Designing a minibinder against ROS kinase from Rhizoctonia solani

A lone tryptophan sits at one edge of this binding site, beside a stretch of helices rich in leucine and valine. The target was a segment of proto-oncogene tyrosine-protein kinase ROS from Rhizoctonia solani, and the binder had 64 residues in three helices.

Target: MDQSIRWAAPELLEGREAPTDKGDIYSLGMTILEVLTGSQPYAGIDALTALENIISGKLPERPEKYLPSGSKPADLLWSLLNDCWAYDPQQRPAAAKVQDKLGSLVAKFTQEFSAGV

Starting binder: MSERYEKAVERAKELARRMGANPDNRRLFEALAEFVGAYMEYFEGDIDEEEFRRRAEEFVRRLQ

Structure prediction before any mutation:
């Protein structure tokens, strides 16, 4: 029932749509956020408030510790997450687009690490 | 391997099973979770740059 609420797209939680690939993309973004932060989405916020944030389109805060503003690779990853969280499912990237962006992100993170000498 | 990395992979696999995603989406979910997990292991100092680069390139290769 509510174990996956924080990862679920708003149209799924409101019962407006059955599960779709676009809802999966939203959940993927939340999974990435969980890996980055080590915490569930909306950490420190109670379940009812987290549900209200999702349904109203209020997104999680950017984890500046792990994705510092001004770092190009971090900005790109955060932008990808925001794309995954588009309120309108039709505005979310398809899986193939996410795959292309992952390749670009890997190249930029690898370049950033090499340049950091 | 760090506990965070293993937890991320397990969460991605559980998400894929729960969503009933087609095999291509499942592979993408798992690879992306593994990539970000490896990034965090590197960020936390658990693996060095060479190991992170090796894992990252492998994750991308598996999706092609």
């Amino acid at each position: 029932m509510d174990q996956s609420i924080r990862w679920a797209a708003p149209e799924l939680l409101e019962g407006r749509e059955a599960p779709t690939d676009k809802g999966d993309i939203y959940s993927l973004g939340m999974t990435i956020l969980e890996v980055l932060t080590g915490s569930q989405p909306y950490a420190g916020i109670d379940a009812l408030t987290a549900l209200e944030n999702i349904i109203s389109g209020k997104l999680p805060e950017r984890p500046e510790k792990y994705l510092p503003s001004g770092s190009k690779p971090a900005d790109l990853l955060w932008s990808l997450l925001n794309d995954c969280w588009a309120y309108d499912p039709q505005q979310r990237p398809a899986a193939a687009k996410v795959q292309d962006k992952l390749g670009s992100l890997v190249a930029k993170f690898t370049q950033e690490f090499s340049a950091g000498v | 391997m760090s506990e965070r990395y293993e937890k991320a992979v397990e969460r991605a696999k559980e998400l894929a099973r729960r969503m009933g995603a087609n095999p291509d989406n499942r592979r993408l979910f798992e690879a992306l979770a593994e990539f970000v997990g490896a990034y965090m292991e590197y960020f936390e100092g658990d693996i060095d740059e060479e190991e992170f680069r090796r894992r990252a390139e492998e994750f991308v290769r598996r999706l092609q």

All structures and binding outcomes here were computed, and none was measured. Each candidate was built on and compared with the template, the best design so far. Target residues are labelled as such, and all others are the binder's.

Candidate 1. R18N+L28T+Y39F+L63F changed residues that grazed target S4 (R18), lay against target A95, V98 and Q99 (L28), met target L36 and F109 (Y39), and touched target Q99 (L63). The predicted outcome was a loss. No reliable binding mode emerged, leaving the cause unclear.

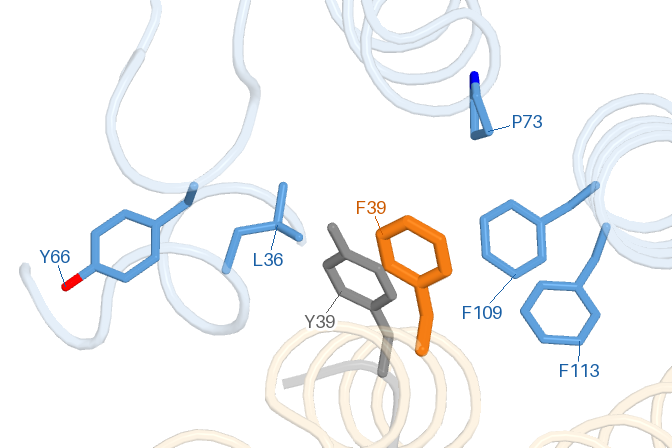
Y39F near target L36, Y66 and F109, with the old side chain gray, the new one orange and target residues blue. Dashes in these pictures mark polar contacts in a single prediction; the text follows the consensus of the predictions, so the two can differ.

Candidate 2. A56Y enlarged a helix 3 alanine resting on target V106. It brought a loss of predicted binding. The binder could not be placed with confidence, perhaps because the ring needed more room than was available.

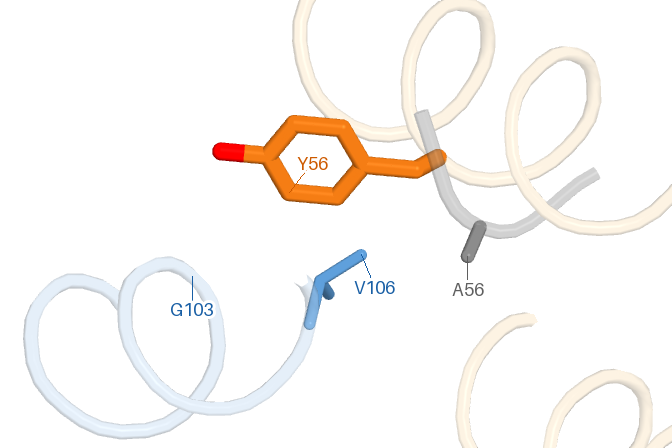
A56Y near target G103 and V106.

Candidate 3. L28M+Y39I+F52T changed the leucine beside target V98, the tyrosine hydrogen-bonded to the backbone of target Y66, and a phenylalanine without lasting target contact. Predicted affinity fell. The complex was too uncertain to single out any substitution.

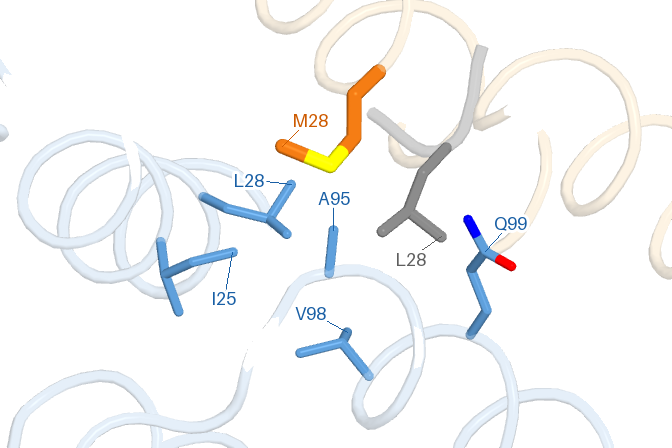
L28M near target A95, V98 and Q99.

Candidate 4. L15R+Y39V+E49Q altered contacts with target T31 (L15), target L36, Y66 and F109 (Y39), and target F113 (E49). This binder was predicted to bind more tightly and became the template. R15 lay against target W7, V39 retained target F109, and Q49 hydrogen-bonded to the backbone of target F113. Arginine pairs well with aromatic rings, though its contribution was not isolated.

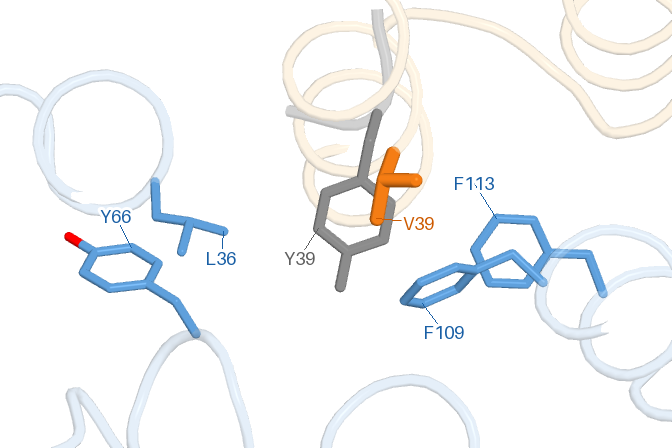
Y39V near target L36, Y66, F109 and F113.

Candidate 5. M19L+L32M+E44D+V60Q replaced M19, against target D24 and S27; L32, among target L28, I32 and L102; E44, without a lasting partner; and V60, grazing target V106. The modelled result was a gain, and this became the template. L19 made lighter contact, while M32 kept the same hydrophobic neighbours. D44 formed a salt bridge with target K65 and a hydrogen bond with target Y66, and Q60 bonded to the backbone of target G103. These polar links may have helped, as may a new bridge from R15 to target E34.

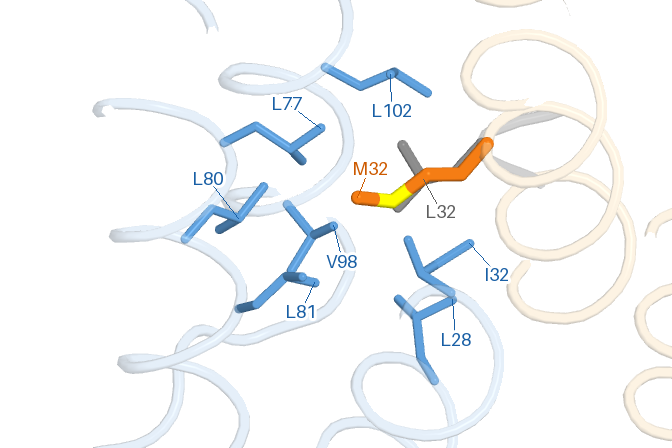
L32M among target L28, I32 and L102.

Candidate 6. F29E+F35S+Q49N changed F29, against target L28; F35, spanning target L102, L105, V106 and F109; and Q49, brushing target F113 and S114. The outcome was a large loss of predicted binding. E29 hydrogen-bonded to target T31, but S35 and N49 held no steady contact. Stripping the F35 ring from its hydrophobic patch was a plausible cause.

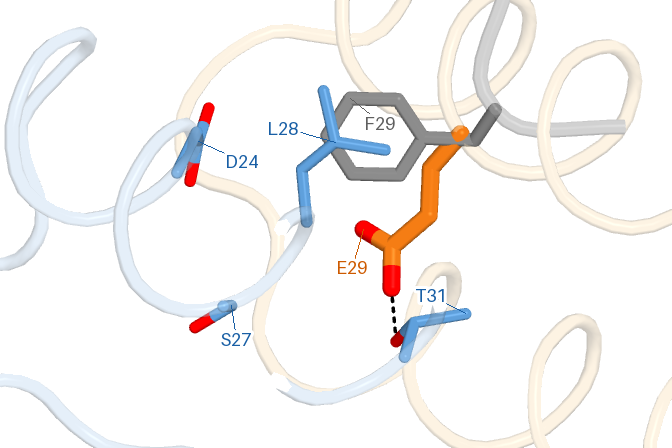
F29E near target L28 and T31.

Candidate 7. F59L shrank a helix 3 residue that only skimmed target V106. Predicted affinity stayed level, and the template was kept. L59 lost that touch, suggesting it had contributed little.

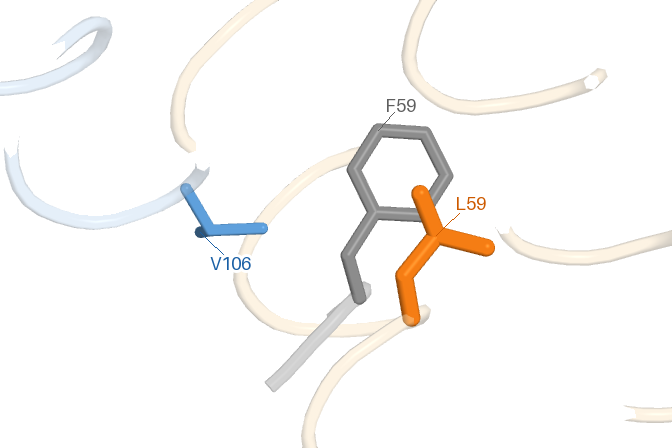
F59L near target V106.

Candidate 8. F29Y+D44Q+F52W altered contacts with target L28 (F29), target K65 and Y66 (D44), and target F109, T110 and F113 (F52). The binder was expected to bind less tightly. Y29 hydrogen-bonded to target S27 and T31, and W52 to target T110, but neutral Q44 lost its partners. The new bonds may not have offset the missing salt bridge.

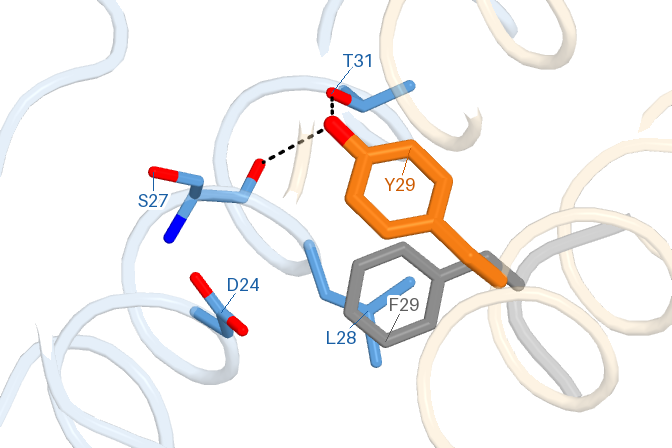
F29Y near target S27, L28 and T31.

Candidate 9. A12L enlarged a helix 1 alanine lightly touching target T31 and V35. The computed outcome was a large loss. L12 pressed on target T31, while M40 lost target V35 and L36, suggesting that the extra bulk disturbed the neighbouring fit.

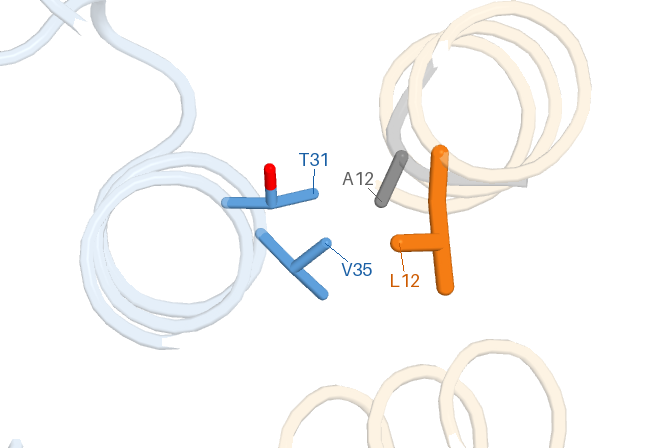
A12L near target T31 and V35.

Candidate 10. A31L+M40Q+Q49F changed A31, grazing target L102; M40, against target V35, L36 and Y66; and Q49, brushing target F113 and S114. Predicted binding showed no real change, so the template stood. L31 remained marginal, Q40 bonded to the backbone of target V35 and L36, and F49 spread from target T110 to V117. Contacts lost by R15, R53 and Q60 may have cancelled any benefit.

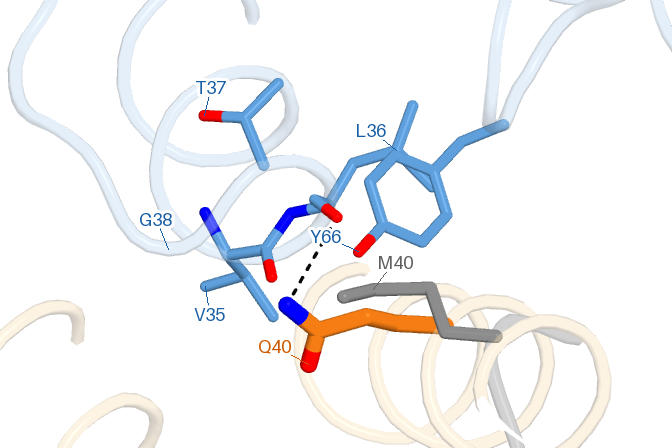
M40Q near target V35, L36 and Y66.

Candidate 11. A12Y+N25S+Y42L replaced residues skimming target T31 and V35 (A12), skimming target D21 and A95 (N25), and resting on target F113 (Y42). Predicted affinity fell sharply. No dependable complex emerged; crowding at position 12 would fit candidate 9, but was not isolated here.

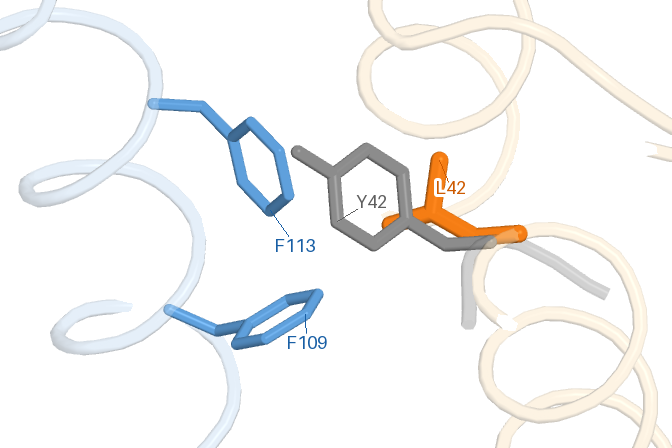
Y42L near target F109 and F113.

Candidate 12. R11Y replaced an arginine salt-bridged to target E34. The model predicted weaker binding. Y11 only grazed that glutamate, and losing the complementary charge was a likely reason.

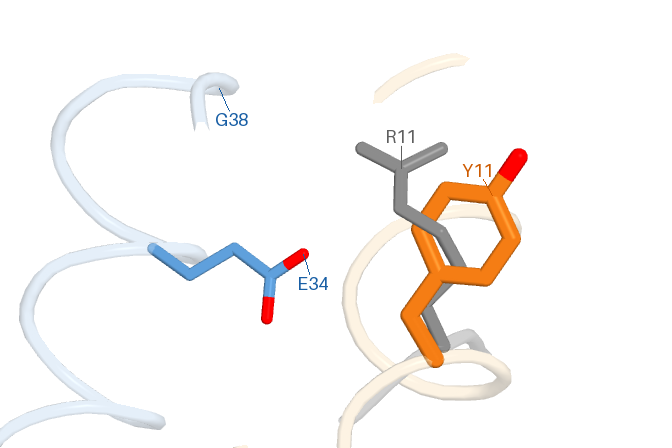
R11Y near target E34 and G38.

Candidate 13. A21V enlarged a loop alanine in faint contact with target D21 and D24. The predicted outcome was a large gain, making this the template. V21 settled against target D24, and A8 regained target V35. The branched side chain may have filled a gap or steadied the loop, though these modest changes hardly explained so large an effect.

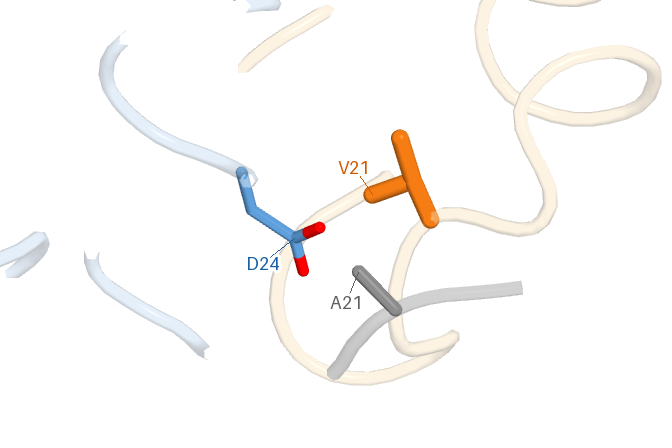
A21V near target D24, with the old binder laid onto the new pose.

Candidate 14. M32T changed the helix 2 methionine nestled among target L28, I32 and L102. The result was a loss of predicted binding. T32 reached the same residues, but a short, polar side chain probably filled this oily pocket less well than leucine or methionine.

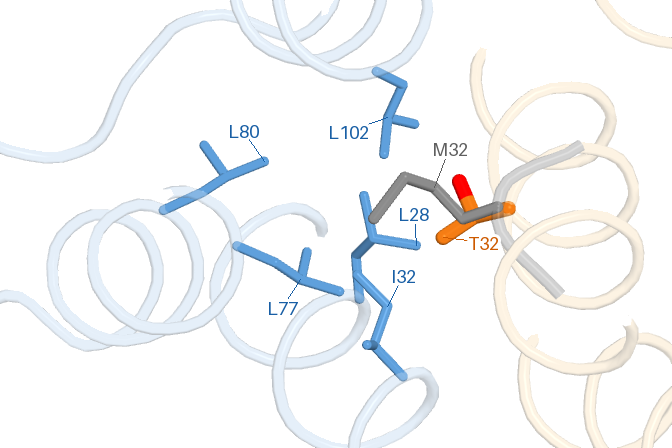
M32T among target L28, I32 and L102.

Candidate 15. R4L+R15H+Q49E+Q60L changed R4, hydrogen-bonded to target Y66; R15, bridged to target E34; Q49, touching target V117; and Q60, bonded to the backbone of target G103. Modelled affinity dropped. L4 and L60 lost their hydrogen bonds, E49 gained one to target S114, and H15 kept only a hydrogen bond in place of the salt bridge. Weaker charge pairing may have contributed.

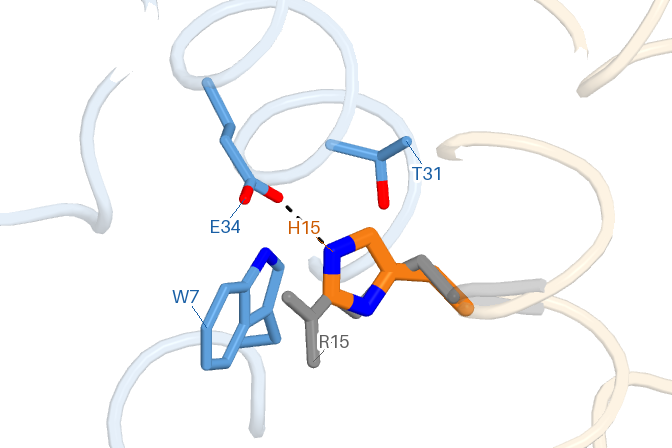
R15H near target W7, T31 and E34.

Candidate 16. R4A+Q49K+Q60V+L63A altered contacts with target Y66 (R4), target V117 (Q49), target G103 and V106 (Q60), and target Q99 and L102 (L63). The binder was predicted to bind about as tightly as the template, which was retained. A4 and A63 lost contact, V60 merely skimmed target V106, and K49 lay against target F113. These peripheral positions appeared tolerant.

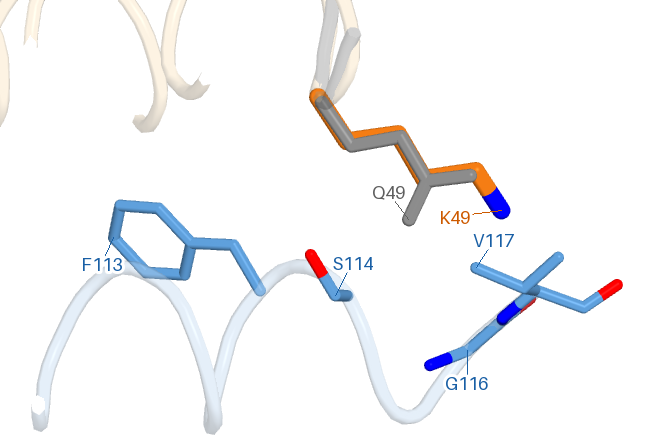
Q49K near target F113, S114 and V117.

Candidate 17. R11K+R15I+L63M replaced R11, against target E34; R15, touching target W7 and T31 and bridged to target E34; and L63, beside target Q99 and L102. The computed outcome was a large loss. K11 formed a bridge to target E34, but I15 kept only target W7 and M63 only target Q99. As in candidate 15, losing R15 was a suspect, though leucine there had served in the starting binder.

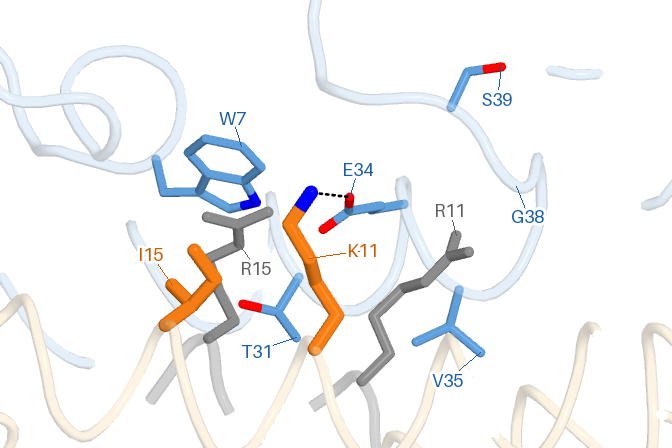
R11K+R15I near target W7, T31 and E34.

Candidate 18. A12L was tried on the V21 template, where A12 just brushed target T31. It caused a large loss of predicted binding. L12 leaned on target T31 with no other contact changes to explain this, but the repeated result suggested that space was tight.

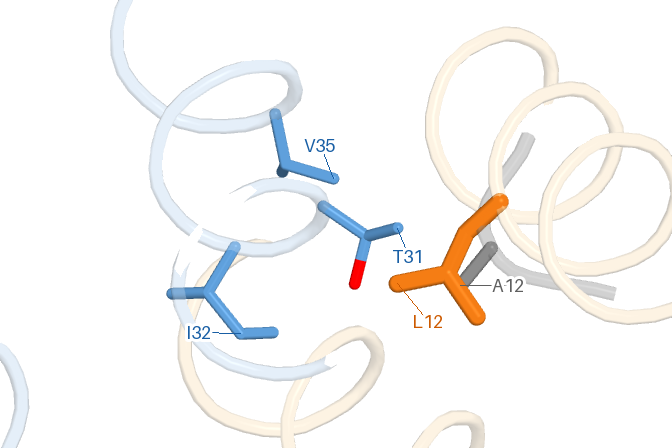
A12L near target T31, I32 and V35.

The best design was candidate 13, carrying L15R+M19L+A21V+L32M+Y39V+E44D+E49Q+V60Q. Its interface was confidently modelled, and its predicted binding was far better than the starting binder's.

Final binder: MSERYEKAVERAKERARRLGVNPDNRRLFEAMAEFVGAVMEYFDGDIDQEEFRRRAEEFQRRLQ

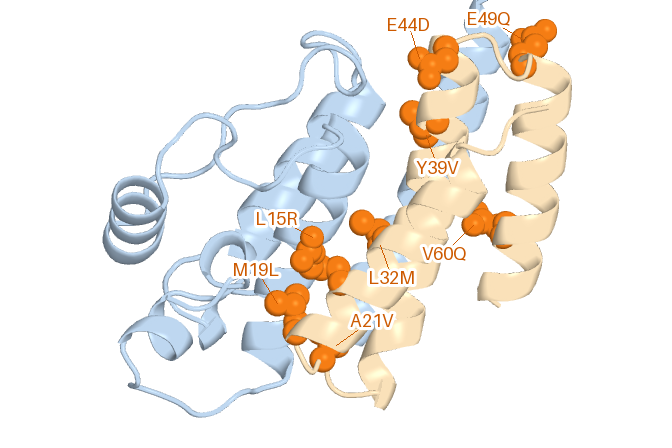
The final complex, with the target pale blue, the binder pale orange and side chains that differ from the start as orange spheres.

The predictions favored a hydrophobic helix 2 at the centre of the interface: leucine at 28, methionine or leucine at 32, and phenylalanine at 35, facing target L28, I32, V98, L102 and V106. Aromatic Y42, F43 and F52 surrounded target F113. Around this core, they favored arginines at 11 and 15 near target E34 and W7, aspartate at 44 near target K65 and Y66, and valine at 21 against target D24. Single substitutions supported the choices at 11, 21 and 32, while the others rested on contacts or combined changes. Positions 4, 49, 59, 60 and 63 seemed more flexible in what they accepted.

The predictions disfavored bulky side chains at 12 and 56, small polar ones in the hydrophobic core, and removing the positive charges near target E34. Added hydrogen bonds alone did not ensure better predicted binding.